Researcher: The target is L-rhamnose mutarotase: MKRVAQTIRLRAEHRQEYLELHAAVWPGVEAALHRAQIRNFGIFLGGDVLFAYFEYHGDDFEADLATLEADPETRRWWKLTDPCQEPWPDRGDSRQWTELTEIWHLGPPGGDTTARPGPRQPDPTWSPP

The starting nanobody is: QVQLVETGGGLVQPGGSLRLSCTASGFTVKSAAMNWVRQAPGKGLEWLSSIYGRSGGILYADSVKGRFTISRDNAKNTLYLQMNSLQPDDTAVYFCAKGVGYKDFLSFTYWGQGTQVTVSS

Structure prediction before any mutation:
């Protein structure tokens, strides 16, 4: 299983339209994501910045992403959402979103109990979440 | 409060044209997803067309593509449906609606009262 986090800017003049679209995502778009083995997909908005998180449960991420890019309903959906988004200049090869680096992860309870470091050492300025 | 008021329905001969209007209040049409749907006698709702937000992205149902045109006048806060080449099976009550519509997926927050369109010789 692969964890993916991404970010993009939301154009201020398109904020209402974007939120309205995501309040009722088309069932065909959701089905295409599930066929690509994407799970636990969430999009979060803070200020004018969007963050996406999902888990990929397949065996070939590039191949499964290609099935999304080929899906006609997903392509129609992106024609509505892409104009609302403003990609970061340094997104690399991505179509729109900038991929983020995972710097820490807390696994579920009752996982592997072999010795591993704690989440991190406290520093004097850090507070728990 | 949100209100949507449809006008422009009526009786028309097959092959004729009509232009429906939907005047919105309580929100800005330019910033919203707006739709035309219809309900023929004894049938469920049929999605016809959408226009989305400031981007102005437009979608049509296959049954009306090429014959119907969605548009809006943002200064008048009004949505339009130009209907050409009307046939008897276009007879229905026509509604404008705010929200997401696509094929069989309809998720509307507000509707108008509807306007009757009757196509008969």
């Amino acid at each position: 299983m692969k964890r993916v986090a991404q970010t993009i800017r939301l154009r201020a003049e398109h904020r209402q339209e974007y939120l309205e679209l995501h309040a009722a995502v088309w069932p065909g778009v959701e089905a295409a994501l599930h066929r690509a083995q994407i799970r636990n997909f969430g999009i979060f908005l803070g200020g004018d910045v969007l963050f996406a998180y999902f888990e990929y449960h397949g065996d070939d991420f590039e191949a499964d992403l290609a099935t999304l890019e080929a899906d006609p309903e997903t392509r129609r959906w992106w024609k509505l959402t892409d104009p609302c988004q403003e990609p970061w200049p340094d997104r690399g090869d991505s179509r729109q979103w900038t991929e983020l680096t995972e710097i820490w992860h807390l696994g579920p309870p009752g996982g592997d109990t072999t010795a591993r470091p704690g989440p991190r050492q406290p520093d004097p300025t850090w507070s728990p979440p | 409060q949100v209100q949507l008021v449809e006008t422009g329905g009526g009786l028309v001969q097959p092959g004729g044209s009509l232009r429906l209007s939907c005047t919105a209040s309580g929100f800005t049409v330019k910033s919203a997803a707006m739709n035309w749907v219809r309900q023929a006698p004894g049938k469920g709702l049929e999605w016809l067309s959408s226009i989305y937000g400031r981007s102005g992205g437009i979608l049509y149902a296959d049954s009306v593509k090429g014959r119907f045109t969605i548009s809006r006048d943002n200064a008048k806060n009004t949505l339009y449906l130009q209907m050409n080449s009307l046939q008897p099976d276009d007879t229905a009550v026509y509604f404008c609606a705010k929200g997401v519509g696509y094929k069989d997926f309809l998720s509307f927050t507000y509707w108008g009262q509807g306007t009757q369109v009757t196509v008969s010789s």

Modeller: All structures and binding effects here are computed from modelled interfaces, and none is measured.

Researcher: The first step is S107L in the binder's CDR3, where the serine only grazes target A24. What happens?

Modeller: The substitution is predicted to be damaging, so the starting design remains the baseline. The variant has no reliable placement on the target, which leaves the cause unclear.

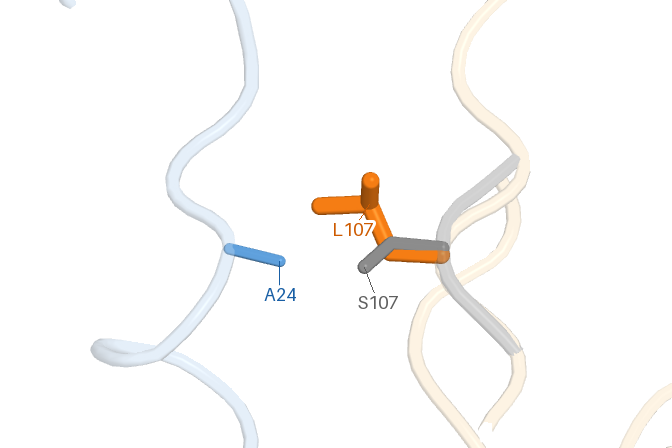
S107L is overlaid on the earlier design's pose near target A24, with the old side chain gray, the new one orange and the target blue. Throughout, dashed lines are the polar contacts of just the one model drawn; only those that persist from model to model count as bonds in the text.

Researcher: What about K98Y together with F105Q, both in CDR3? K98 forms a salt bridge with target E20, and F105 rests against target A24, V25, W26 and P27.

Modeller: The modelled interface deteriorates, and the pair is dropped. No dependable pose emerges. Losing either the charge pairing or the aromatic packing could be responsible, and this step cannot separate them.

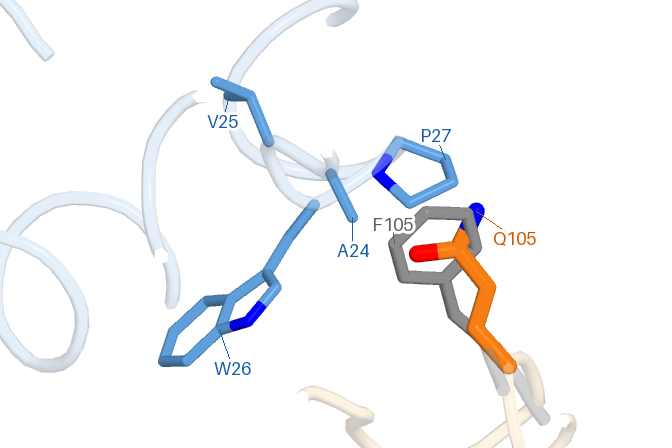
F105Q is shown with target A24, V25, W26 and P27.

Researcher: In CDR2, R54 lies against target E13 and hydrogen-bonds to that residue's backbone, while its own backbone bonds to target E17. How does R54T fare?

Modeller: It is predicted to improve binding and becomes the baseline. Threonine keeps those hydrogen bonds and adds side-chain bonds to target H14 and E17. A short side chain with a hydroxyl probably fits this helix better than a long, positive one, despite the nearby glutamates.

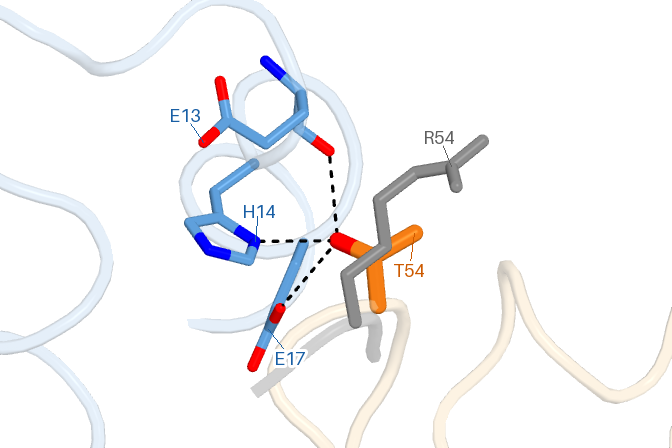
R54T is shown with target E13, H14 and E17.

Researcher: Also in CDR2, L59 sits against target W26. What does L59R do?

Modeller: It is predicted to destabilize the complex severely, so leucine stays. The variant cannot be placed with any certainty. A likely explanation is that a charged group replaces nonpolar cover for the tryptophan ring.

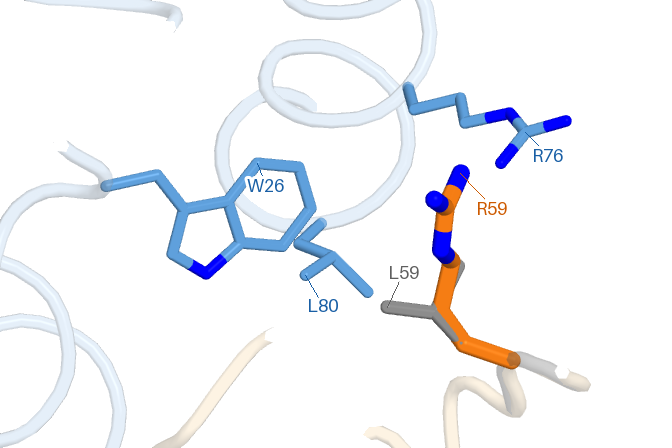
L59R is overlaid on the earlier design's pose beside target W26, R76 and L80.

Researcher: And F105M, replacing the binder's ring against the target stretch from A24 to P27?

Modeller: The modelled interface deteriorates sharply, and the baseline is unchanged. No trustworthy binding arrangement appears. Methionine is hydrophobic but flexible, so this patch may need the flat, rigid shape of phenylalanine too.

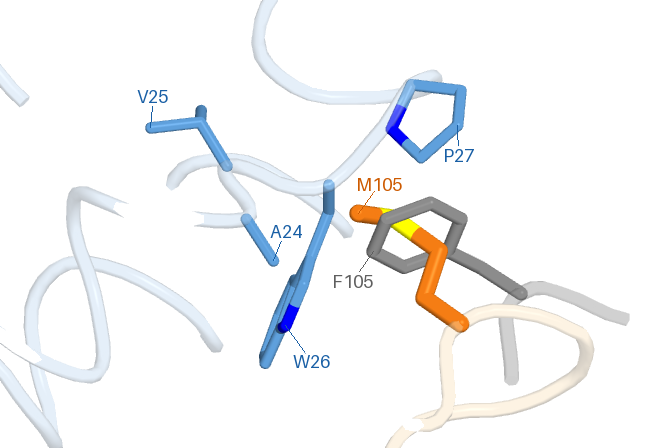
F105M appears beside target A24, V25, W26 and P27.

Researcher: Binder T54 currently hydrogen-bonds to target E13, H14 and E17. What follows from T54K?

Modeller: That is predicted to impair binding, so threonine is retained. Lysine leans on target E13 and keeps the backbone bond to E17, but the other hydrogen bonds disappear. As with arginine, positive charge seems a poor trade for a well-placed hydroxyl.

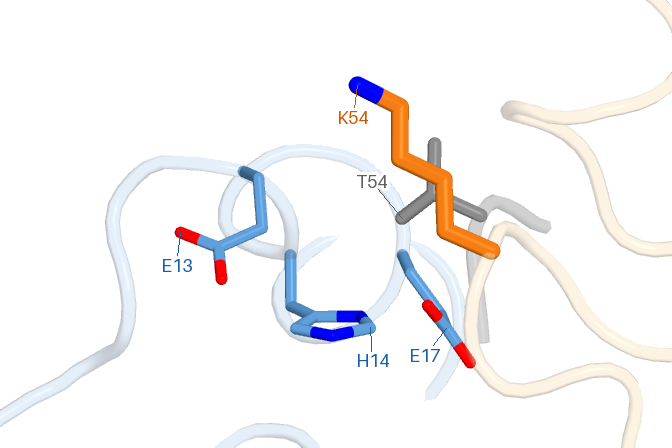
T54K appears beside target E13, H14 and E17.

Researcher: Suppose F105Q is made alone, again where the binder meets target A24 through P27?

Modeller: It is predicted to be highly damaging and is not kept. The binder finds no convincing pose, plausibly because a polar amide suits this nonpolar surface badly. This substitution could account for the earlier loss alongside K98Y, although the baseline differs and the effect of K98Y alone remains unknown.

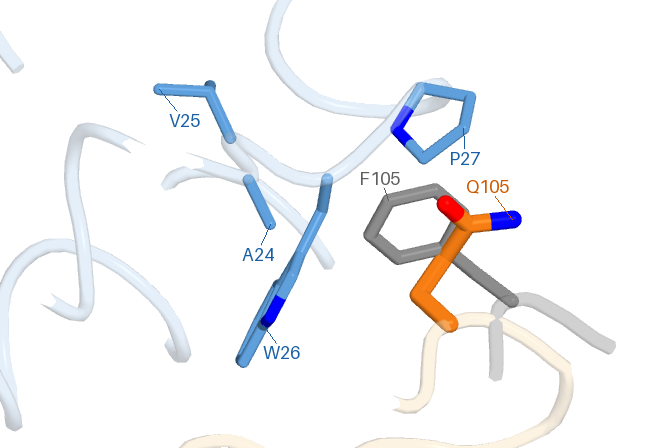
F105Q is drawn with target A24, V25, W26 and P27.

Researcher: In CDR1, A33 hydrogen-bonds through its backbone to target E20. What is the effect of A33I?

Modeller: The modelled interface improves, and I33 joins T54 in the baseline. The backbone bond persists, while the larger side chain now nestles against target E20 and L21. Isoleucine probably fills space that alanine leaves empty along the helix.

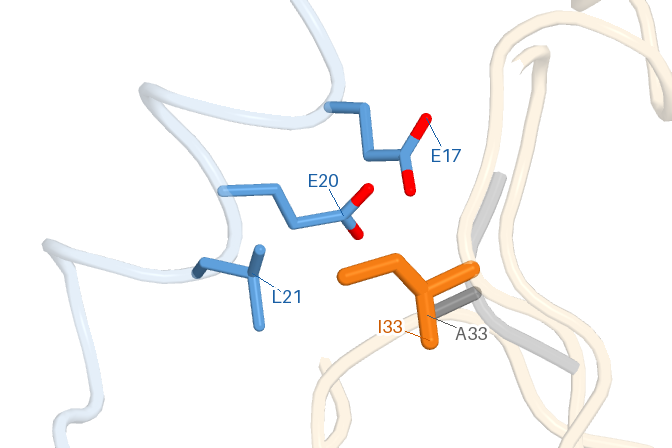
A33I is shown with target E17, E20 and L21.

Researcher: On that baseline, what about F105N, at the binder's contact with target A24, V25, W26 and P27?

Modeller: It is predicted to impair binding greatly, so phenylalanine stays. Asparagine makes no lasting contact with the target. Binder V100 gains packing against target E20 and L21, but binder I33 loses its backbone bond to E20. The small polar residue seems to leave the patch uncovered and let the binder shift.

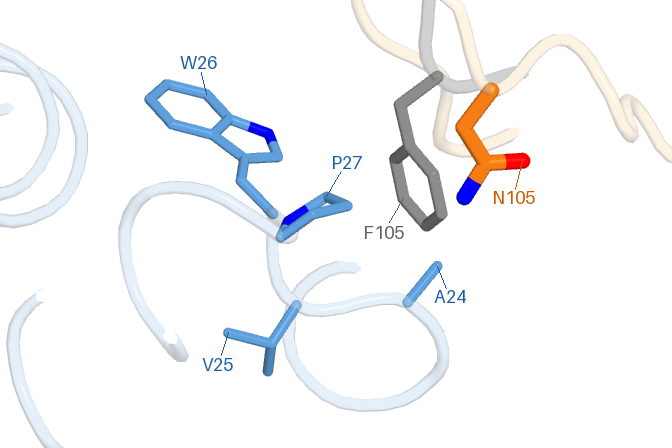
F105N is shown with target A24, V25, W26 and P27.

Researcher: The next step combines A32S in CDR1 with G53M in CDR2. A32 just brushes target E20, and G53 has only a glancing contact with target E17. How does the pair do?

Modeller: Together they are predicted to stabilize the complex, and both enter the baseline. S32 hydrogen-bonds to target Q16, while M53 lies against target E13 and H14 and bonds through its backbone to E17. Binder Y52 also gains contact with target E17.

Meanwhile, binder T54 now touches target P83, giving up its bonds to target E13 and H14 and its backbone bond to E17. The new interactions apparently outweigh those losses, but neither substitution can be credited alone.

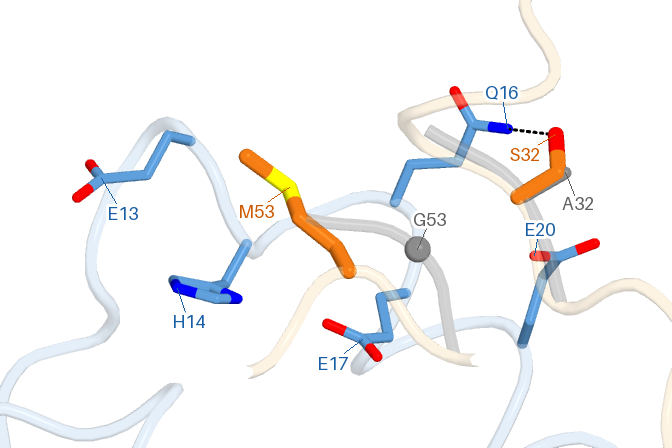
G53M and A32S are shown with target E13, H14, Q16, E17 and E20.

Researcher: With those in place, binder F105 still covers target A24 through P27. What does F105N do in this setting?

Modeller: Once more the modelled interface deteriorates steeply, and the substitution is discarded. Asparagine scarcely reaches target P27. Binder M53 and V100 gain packing with target E17 and E20, respectively. However, binder S32 loses its bond to target Q16, and binder I33 loses its bond to target E20 and its contact with L21. This suggests that the CDR3 ring helps hold CDR1 in position.

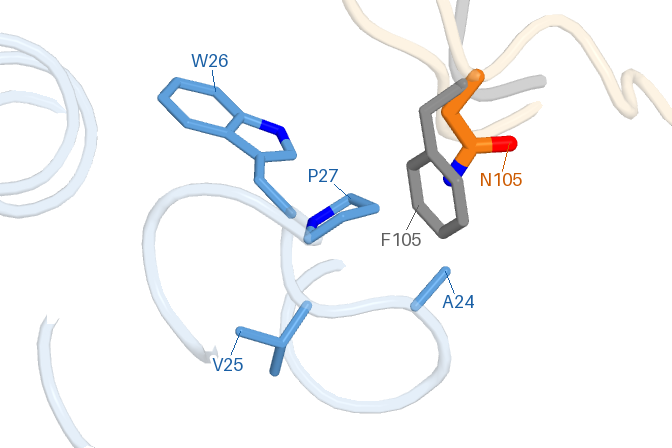
F105N appears beside target A24, V25, W26 and P27.

Researcher: How about F105W, putting a larger aromatic against that same target stretch?

Modeller: It is predicted to be damaging, though less drastically than the other single substitutions here, and the baseline holds. Tryptophan contacts target A24, W26 and P27 and adds a hydrogen bond to the A24 backbone, but no longer packs against V25. An aromatic ring seems to preserve much of the fit, with phenylalanine the closer match in shape.

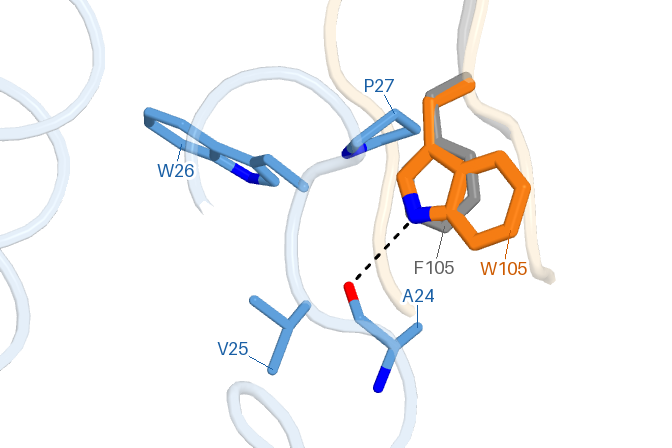
F105W is drawn with target A24, V25, W26 and P27.

Researcher: Now take S31V in CDR1 with G99A in CDR3. The S31 backbone hydrogen-bonds to target Q16, and G99 lightly touches target E20. What is the result?

Modeller: The pair is predicted to destabilize the complex strongly, and neither is carried forward. There is no reliable pose to explain why. Branching at 31 or an added methyl at 99 might disturb a loop's shape, but their effects cannot be told apart.

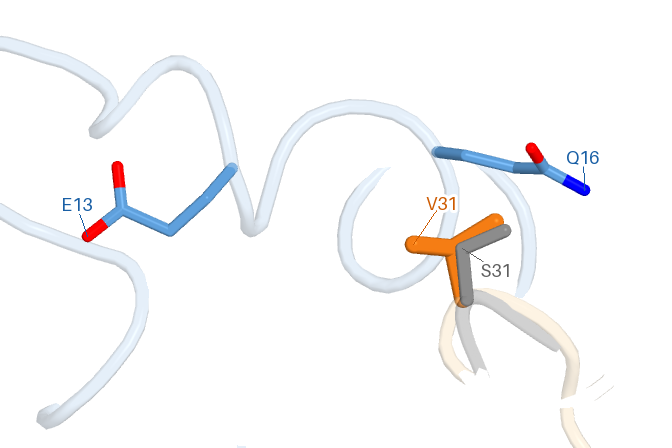
S31V is shown with target E13 and Q16.

Researcher: In CDR3, Y102 rests on target W26 and E73 and hydrogen-bonds to target E73 and R76. What happens with Y102I?

Modeller: The substitution is predicted to be very damaging, so tyrosine remains. Isoleucine keeps only the contact with target W26, and binder F105 loses touch with target V25. Tyrosine likely suits this spot because it offers both a ring for packing and a hydroxyl for the charged neighbors.

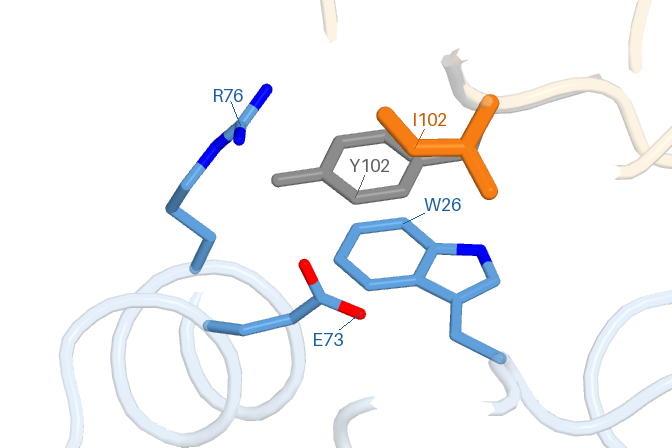
Y102I is shown with target W26, E73 and R76.

Researcher: Binder I33 fits against target E20 and L21, with its backbone bonded to E20. What does I33W give?

Modeller: The modelled interface deteriorates greatly, and isoleucine is kept. No well-defined complex results. Taken with alanine and isoleucine, this suggests a space that rewards moderate bulk but cannot hold tryptophan.

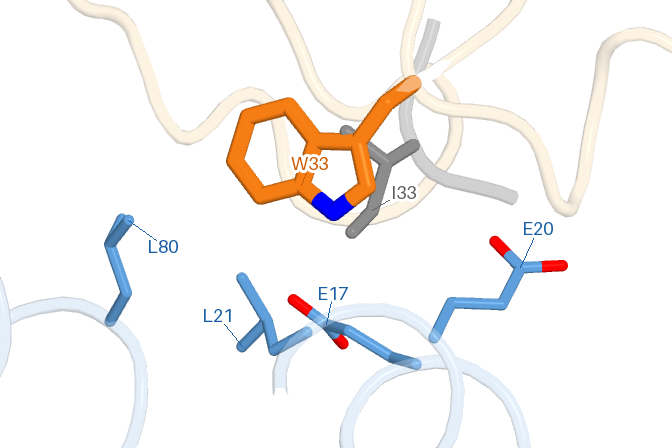
I33W is shown with target E17, E20, L21 and L80.

Researcher: Which design ranks best overall?

Modeller: The one carrying A32S, A33I, G53M and R54T, which has a well-defined modelled interface and is predicted to bind far better than the start. Its sequence is: QVQLVETGGGLVQPGGSLRLSCTASGFTVKSSIMNWVRQAPGKGLEWLSSIYMTSGGILYADSVKGRFTISRDNAKNTLYLQMNSLQPDDTAVYFCAKGVGYKDFLSFTYWGQGTQVTVSS

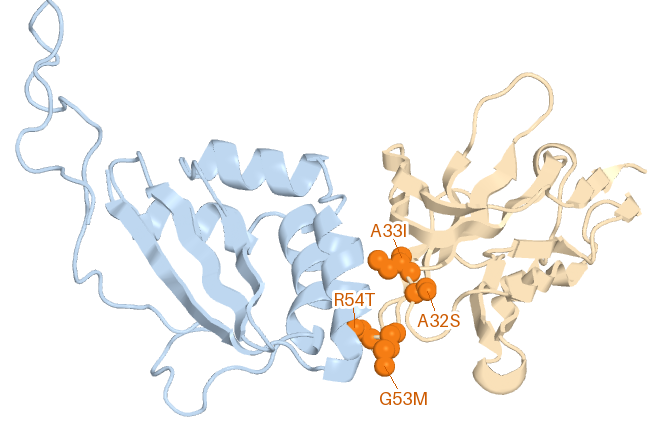
The whole final complex has the target in pale blue and the binder in pale orange, with side chains that differ from the start as orange spheres.

Researcher: What does this target want from a binder?

Modeller: Around target A24 through P27, the predictions favor nonpolar and aromatic cover from binder L59, Y102 and F105, with the tyrosine also bonding to target E73 and R76. Along the target helix from E13 to L21, they favor a medium-sized hydrophobic residue at binder position 33 and the pairing of S32 with M53. Threonine is preferred at binder position 54, though that comparison predates the pair.

The best model also has binder Y52 against target E17, L21 and L80, and salt bridges from binder K98 and K103 to target E20 and E73, respectively, but no step isolates their value.

On the binder, the predictions argue against arginine at 59, isoleucine at 102, tryptophan at 33, leucine at 107, long positive side chains at 54, and S31V combined with G99A. At 105 they favor phenylalanine over every alternative tried, especially those without a ring.